Antibody variants against a bacterial phenolic acid decarboxylase

A methionine in a loop of the target, bacterial phenolic acid decarboxylase, lay where the heavy and light chains of an antibody Fv met. All structures here were modelled, and all effects on binding were predicted from them, not measured.

Target sequence: MKMDCRTLADFLGMHFIYTYDNGWEYELYVKNSHTIDYRIHGGMVAGRWVKNQEVDLVQLIEGVFKITWTEPTGTDVALDFMPCEKRVHGMIFFPKLGT

Starting Fv: VH: EVQLVQSGAEVKKPGESLKISCKGSGYTFTDYWMGWVRQMPGKGLEWMGIIFPDDSETRYSPSFQGQVTISADKSISTAYLQWSSLKASDTAMYYCARLLHSPGLLLFFAYWGQGTLVTVSS VL: QSVLTQPPSVSGAPGQRVTISCTGSSSNSGIPTNYHWYQQLPGTAPKLLIYGVSRRASGVPDRFSGSKSGTSASLAITGLQSEDEADYYCQSDDLYRSRLVFGGGTKLTVL

This is the structural model for those sequences.
Amino acid sequence: MKMDCRTLADFLGMHFIYTYDNGWEYELYVKNSHTIDYRIHGGMVAGRWVKNQEVDLVQLIEGVFKITWTEPTGTDVALDFMPCEKRVHGMIFFPKLGT
Amino acid sequence: EVQLVQSGAEVKKPGESLKISCKGSGYTFTDYWMGWVRQMPGKGLEWMGIIFPDDSETRYSPSFQGQVTISADKSISTAYLQWSSLKASDTAMYYCARLLHSPGLLLFFAYWGQGTLVTVSS
Amino acid sequence: QSVLTQPPSVSGAPGQRVTISCTGSSSNSGIPTNYHWYQQLPGTAPKLLIYGVSRRASGVPDRFSGSKSGTSASLAITGLQSEDEADYYCQSDDLYRSRLVFGGGTKLTVL
Repeated sequence: MKMDCRTLADFLGMHFIYTYDNGWEYELYVKNSHTIDYRIHGGMVAGRWVKNQEVDLVQLIEGVFKITWTEPTGTDVALDFMPCEKRVHGMIFFPKLGT
Repeated sequence: EVQLVQSGAEVKKPGESLKISCKGSGYTFTDYWMGWVRQMPGKGLEWMGIIFPDDSETRYSPSFQGQVTISADKSISTAYLQWSSLKASDTAMYYCARLLHSPGLLLFFAYWGQGTLVTVSS
Repeated sequence: QSVLTQPPSVSGAPGQRVTISCTGSSSNSGIPTNYHWYQQLPGTAPKLLIYGVSRRASGVPDRFSGSKSGTSASLAITGLQSEDEADYYCQSDDLYRSRLVFGGGTKLTVL
């Protein structure tokens, strides 16, 4: 079935499976206009959903969506989704951890 | 300020039971996996298992599955490591450590307890 | 299964540069790509030193640095000081076997 992927209404409810450059595979569920759930598919914590993560979600242009959030740990995440092109691009900023 | 404070040193005999504790403070205890790491005398670090305190989901290293029990009491922000029957080979330093999972990259122990020395001798 | 191999010991004189290697064995399903480093001073608990290959934990001097090439990671310490004498452990994750892997540790001696 071809999924319409151009509008915000199409984007809500989507599941994305994507791989970071380091080989980590994630699943992200666009639960609603301000909430996602995500999980990693491998590693020591595999399969565990991080639920109800509050996010900012915006449609930048037709078919391009930005999701940004800050983890409780202080890590900032910004992801750009292009569902029609099956592409994701993003940046992750880690807080200074320590002492 | 994140702190992990462990129970004091133990001297036990083979066959005895033992439960040691790790109390977390300065953060939301139920938001993070807590891990246990063994260091045998003169040896390196070995992870034993992890627990997610909110629902007590536990995951063990294969080497420790069935050998120890990891549990938590979230009402007092405390994780536990327990043996039903200690062996002399259980003599080691035991650390609790809070696991950080960061999307896209990272699984590591950012904060450590001071350690609990367990000595098992006949 | 994945193993992280470190030299058992390294040494250097004050002011010198030393490196500590951490070499992972490859597997058909994954190669370690993120490495973390812990410092364990004599008689103390391990402390996070470097995470995500090259990111310094808070309070760690910039003379400590991390890097990676292929399945091998390196911790470099420049301007070596006597207080750097410690055991150093690398750590990574085995994505496909759901386990965390520590290296065997390296004792750094300051001459």

Heavy and light chain residues carry the prefixes H: and L:, target residues have none, and numbering is sequential along each chain. The methionine, M44, rested against H:W47, H:I50 and L:L100, among others. CDR-H2 faced R48, CDR-H3 reached the strands bearing Y26 and E71, and CDR-L3 lay along W24 and G43. Each variant was compared with the parent sequence, the best design up to that point.

The H:H101L variant was predicted to be a better binder than the starting Fv and became the parent sequence. The CDR-H3 histidine had hydrogen-bonded to Y26 and touched I40 and V45, whereas leucine kept only V45. These losses did not explain the gain.

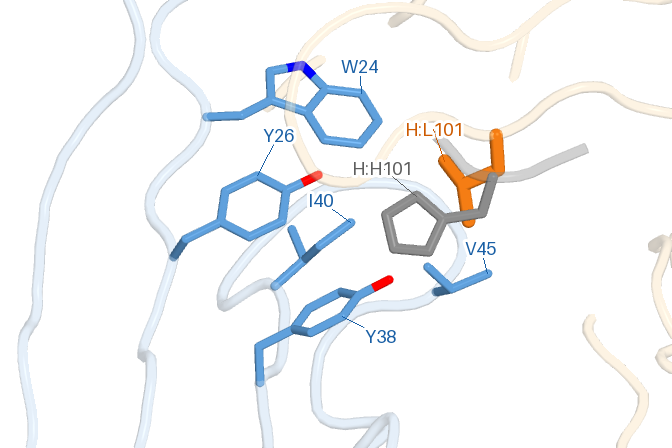
H:H101L near Y26, I40 and V45, with the old side chain gray, the new one orange and target residues blue. Here and below, any dashes link polar atoms that lie close in one sampled model; some don't hold up in repeat predictions, and the text doesn't count them.

For H:D55E with H:G104R, the computed outcome was strongly negative. H:D55 had formed a salt bridge with R48, and H:G104 sat in CDR-H3 near Y26. The variant could not be placed reliably, so crowding by the arginine was only a possible explanation.

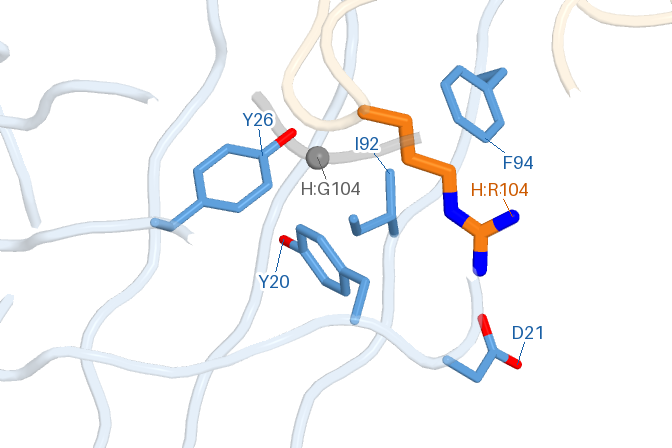
H:G104R with Y20, Y26, I92 and F94.

With H:D55Q and L:S58Q, predicted binding went down. Glutamine removed a charge that had paired with R48, while in CDR-L2 it replaced a serine whose backbone bonded to that of L97. No dependable binding geometry emerged, and the effects could not be separated.

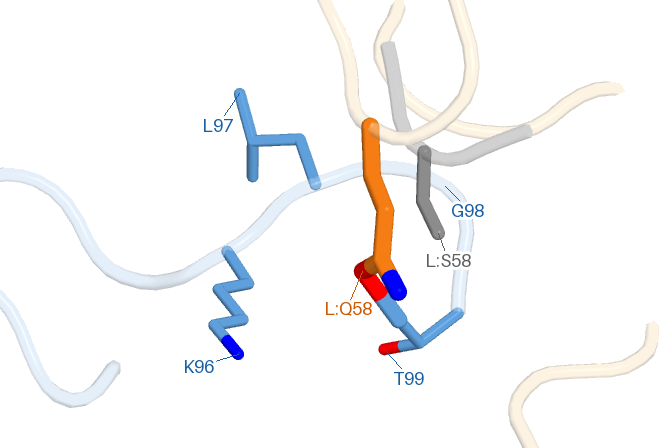
L:S58Q beside target residues K96 to T99.

The H:E57K variant was expected to bind far more weakly. Its position on the target was uncertain, but turning a salt-bridge partner of R48 into a positive residue plausibly replaced attraction with repulsion.

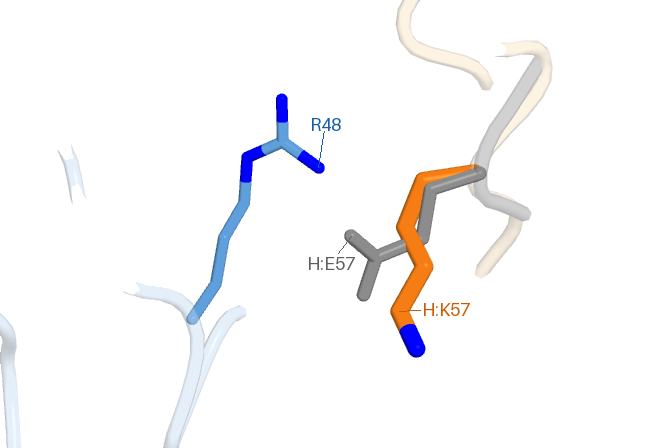
H:E57K and R48, with the variant laid onto the earlier design's pose.

For predicted binding, H:L107M was about neutral. This CDR-H3 methionine kept the leucine's contact with M44 and added W24, but L:L95 lost its backbone hydrogen bond to G43, perhaps offsetting the gain. Leucine was retained.

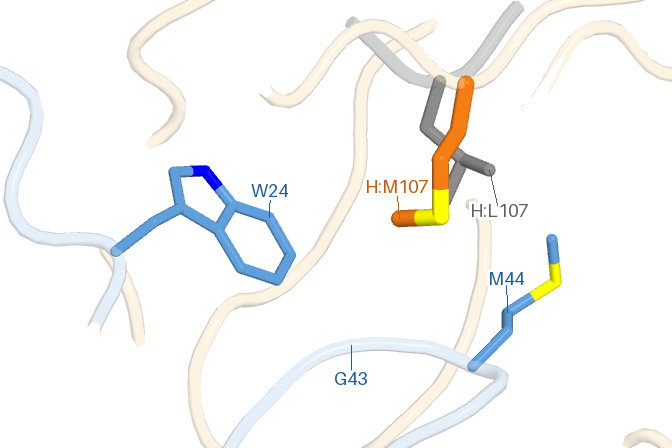
H:L107M with W24, G43 and M44.

The variant carrying H:Y32H and H:S102H was modelled as a worse binder than the parent sequence. In CDR-H1, histidine lost the tyrosine's contact with T73. At H:102, a hydrogen bond to T75 replaced contacts with Y26 and F94, while other CDR-H3 residues let go of L97 and M44. Either mutation could have been responsible.

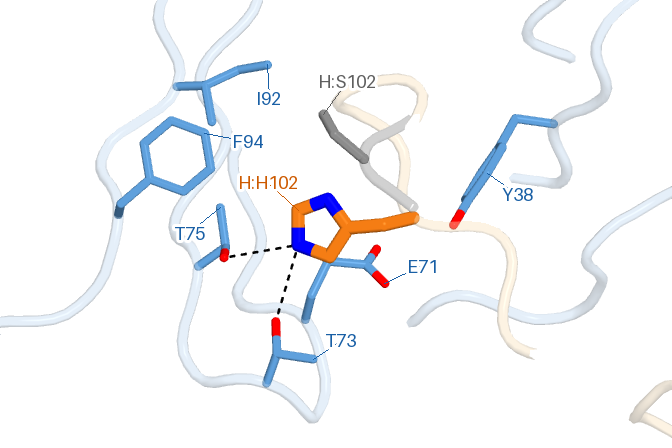
H:S102H among E71, T73, T75 and F94.

For L:Y51L, the computed outcome was negative. The framework tyrosine had lain against L97, whereas leucine found no consistent partner. Hydrogen bonds to G98 and G43 disappeared elsewhere, suggesting that the ring helped seat the wider interface.

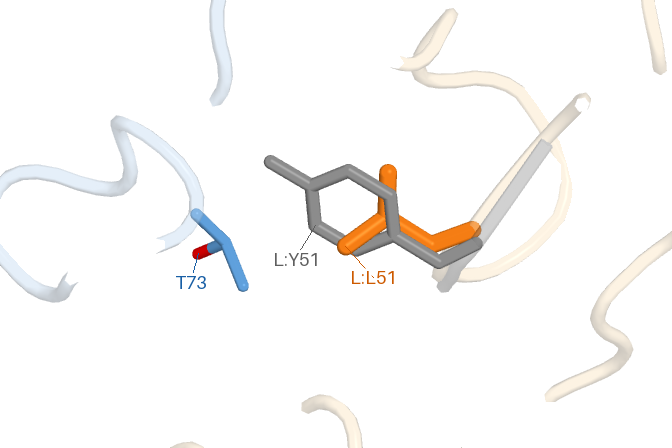
L:Y51L and T73, with the old binder laid onto the new pose.

With L:L95Y, predicted binding went up, and the mutation was carried forward. The CDR-L3 tyrosine preserved the contact with W24 and the backbone bond to G43. It also reached I40, H41 and G42 and hydrogen-bonded to the E25 backbone. A broad ring with a polar tip apparently suited this junction of strand and loop.

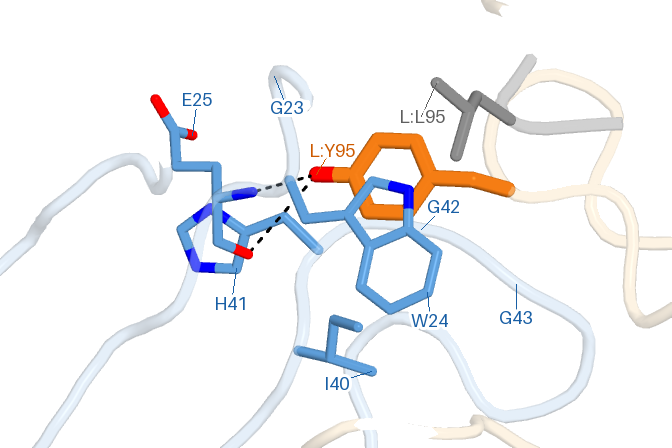
L:L95Y with W24, E25 and I40 to G43.

The variant combining H:Y111I and L:Y95S was expected to bind more weakly. Isoleucine, lacking a hydroxyl, lost the hydrogen bond from the end of CDR-H3 to G98 and only grazed that residue. Serine at L:95 kept W24 alone. Both losses may have contributed.

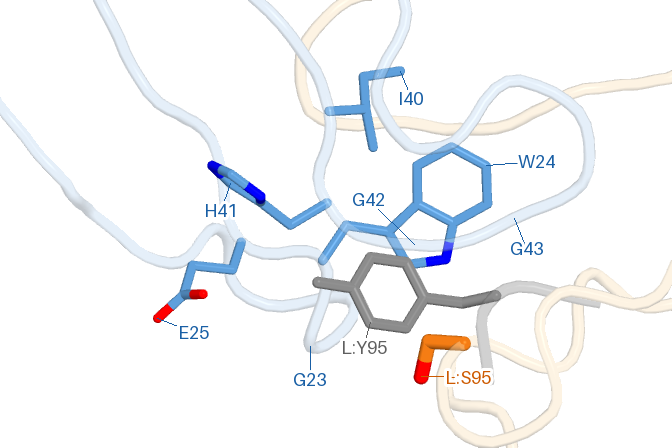
L:Y95S with W24, E25 and I40 to G43.

H:P103F was beneficial for predicted binding and entered the parent sequence. Proline in the middle of CDR-H3 had touched Y26 and E71. Phenylalanine kept the backbone bond to Y26 and settled among Y26, Y38, W69, V77, L79 and I92. It probably filled an aromatic and aliphatic pocket that proline was too short to occupy.

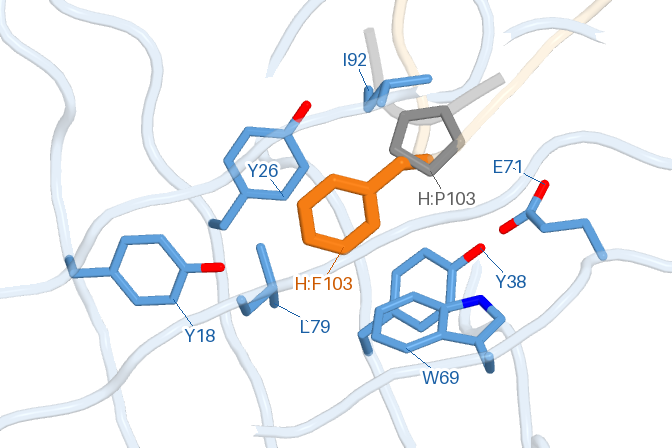
H:P103F among Y26, Y38, W69, L79 and I92.

The variant with H:G104W and L:Y95S was predicted to be a worse binder. Where glycine had made little contact, tryptophan reached Y20, L79 and G90 to I92, but H:F103 lost I92. Serine again gave up the hydrogen bonds of L:Y95, so the effect of tryptophan alone remained unknown.

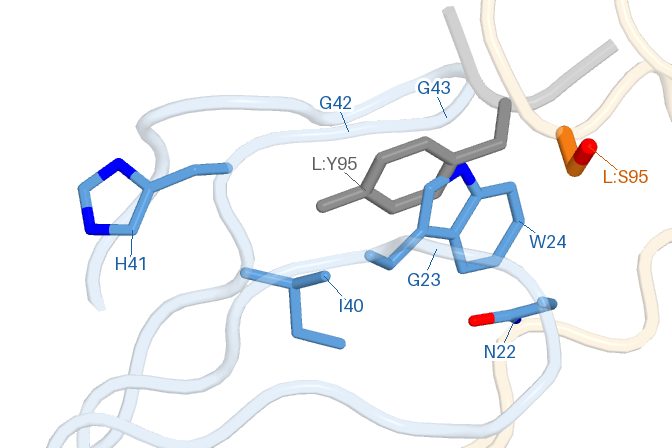
L:Y95S with N22, W24 and I40 to G43.

For H:L100F, the computed outcome was essentially flat, and the parent sequence stood. Leucine and phenylalanine at this CDR-H3 position both touched T73, F94, P95 and L97, so the larger ring recruited no new partner.

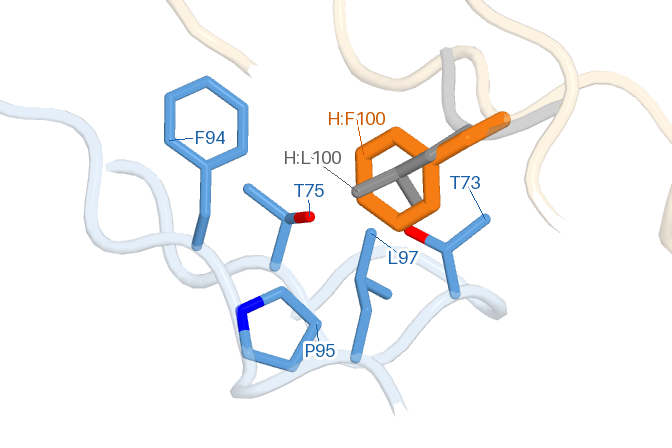
H:L100F with T73, F94, P95 and L97.

With H:L105M, predicted binding stayed about level. Methionine met W24, Y26 and I92 just as leucine had, consistent with an exchange between nonpolar side chains of similar size. It was not kept.

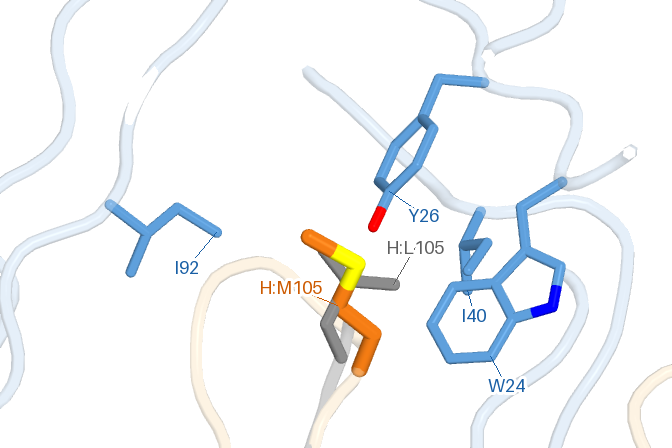
H:L105M with W24, Y26, I40 and I92.

The variant pairing H:L100F with H:S102D was expected to bind more strongly, and both mutations were carried forward. Phenylalanine kept the same partners. Aspartate retained the serine's hydrogen bond to T75 and added one to T73, although it lay close to the like charge of E71. Because H:L100F alone had been neutral, the gain probably came from the aspartate, by itself or in concert with the ring.

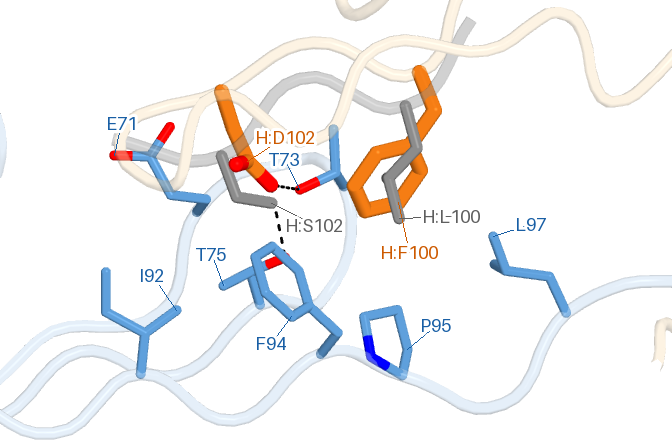
H:S102D and H:L100F with E71, T73, T75, F94 and L97.

L:T33N was detrimental to predicted binding. The CDR-L1 threonine had leaned against W24, while asparagine made no lasting contact, perhaps because an amide suited the indole surface less well than a methyl group did.

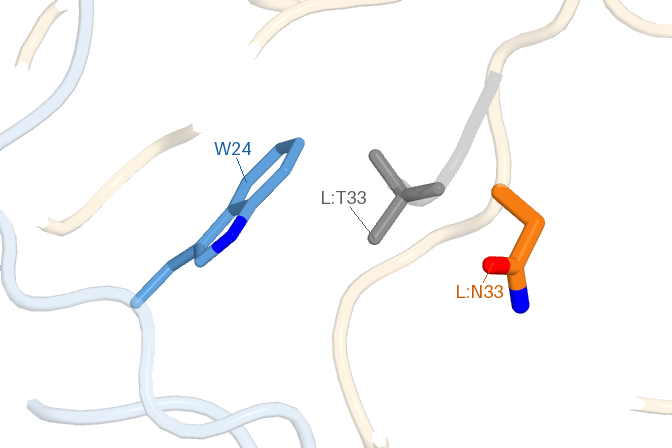
L:T33N beside W24.

The variant with H:L101H and H:L107E was modelled as a better binder and became the parent sequence. The restored histidine touched only V45, as leucine had. Glutamate stayed against M44, added G43 and hydrogen-bonded to the M44 backbone, to which H:R59 lost its own bond. The new contacts pointed toward glutamate, but neither mutation was tested alone in this background.

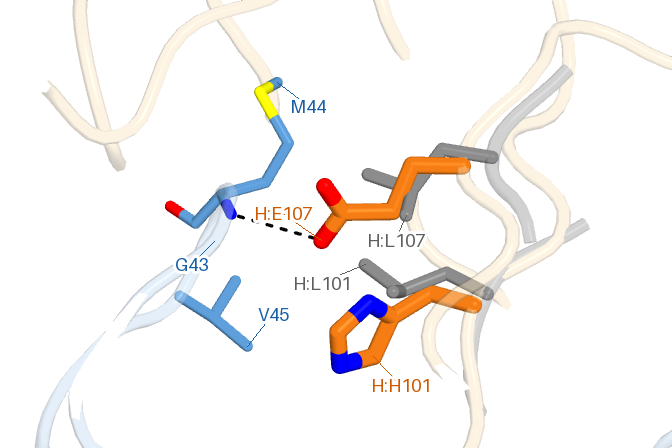
H:L107E and H:L101H with G43, M44 and V45.

For H:F52E, the computed outcome was about even, and phenylalanine was retained. Glutamate kept the contact with R48 and added a salt bridge. With H:D55 and H:E57 already paired to that arginine, another acid may have had little to offer.

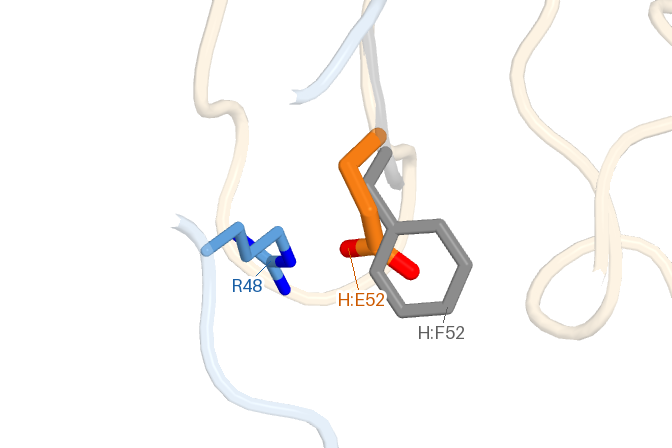
H:F52E beside R48.

The H:F100I variant was expected to bind more weakly. Isoleucine lost F94, P95 and L97 and merely brushed T73. Since leucine had reached this whole patch, the likely difficulty was branching close to the backbone, more than the missing ring.

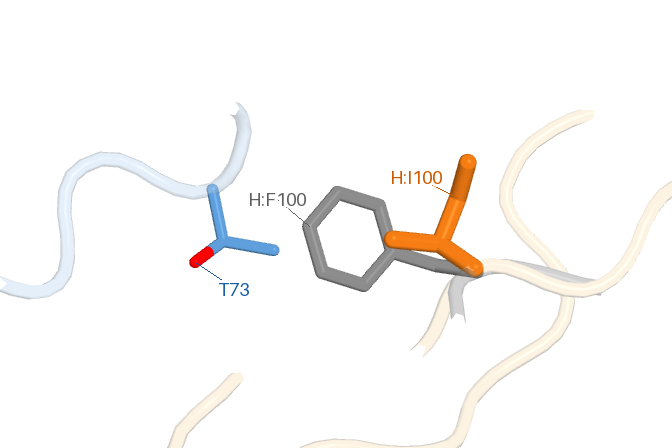
H:F100I and T73, with the old binder laid onto the new pose.

The best design overall carried H:L100F, H:S102D, H:P103F, H:L107E and L:L95Y, with the original histidine back at H:101. It was predicted to bind far better than the starting Fv, and its interface was modelled with confidence.

Final Fv: VH: EVQLVQSGAEVKKPGESLKISCKGSGYTFTDYWMGWVRQMPGKGLEWMGIIFPDDSETRYSPSFQGQVTISADKSISTAYLQWSSLKASDTAMYYCARLFHDFGLLEFFAYWGQGTLVTVSS VL: QSVLTQPPSVSGAPGQRVTISCTGSSSNSGIPTNYHWYQQLPGTAPKLLIYGVSRRASGVPDRFSGSKSGTSASLAITGLQSEDEADYYCQSDDYYRSRLVFGGGTKLTVL

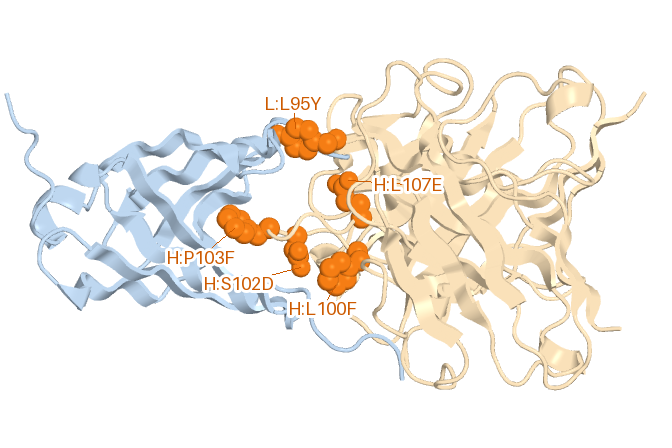
The final complex, with the target pale blue, the binder pale orange and side chains that differ from the start as orange spheres.

The predictions favored a binder that placed phenylalanine at H:103 in the pocket lined by Y26, Y38, W69 and L79, and tyrosine at L:95 across W24 and the loop leading to G43. They favored acidic groups where the target offered hydrogen-bond donors or positive charge: aspartate at H:102 beside T73 and T75, glutamate at H:57 beside R48 and, on the weaker evidence of paired mutations, H:D55 beside R48 and H:E107 at the M44 backbone. L:Y51 against L97 and L:T33 against W24 were worth preserving. Leucine or phenylalanine served at H:100, and leucine or methionine at H:105.

The predictions disfavored a positive charge facing R48 from H:57, isoleucine at H:100, leucine at L:51 and asparagine at L:33. Bulky residues at H:104, serine at L:95 and replacement of H:Y32, H:Y111 or L:S58 also called for caution, although each had been tested only alongside another mutation.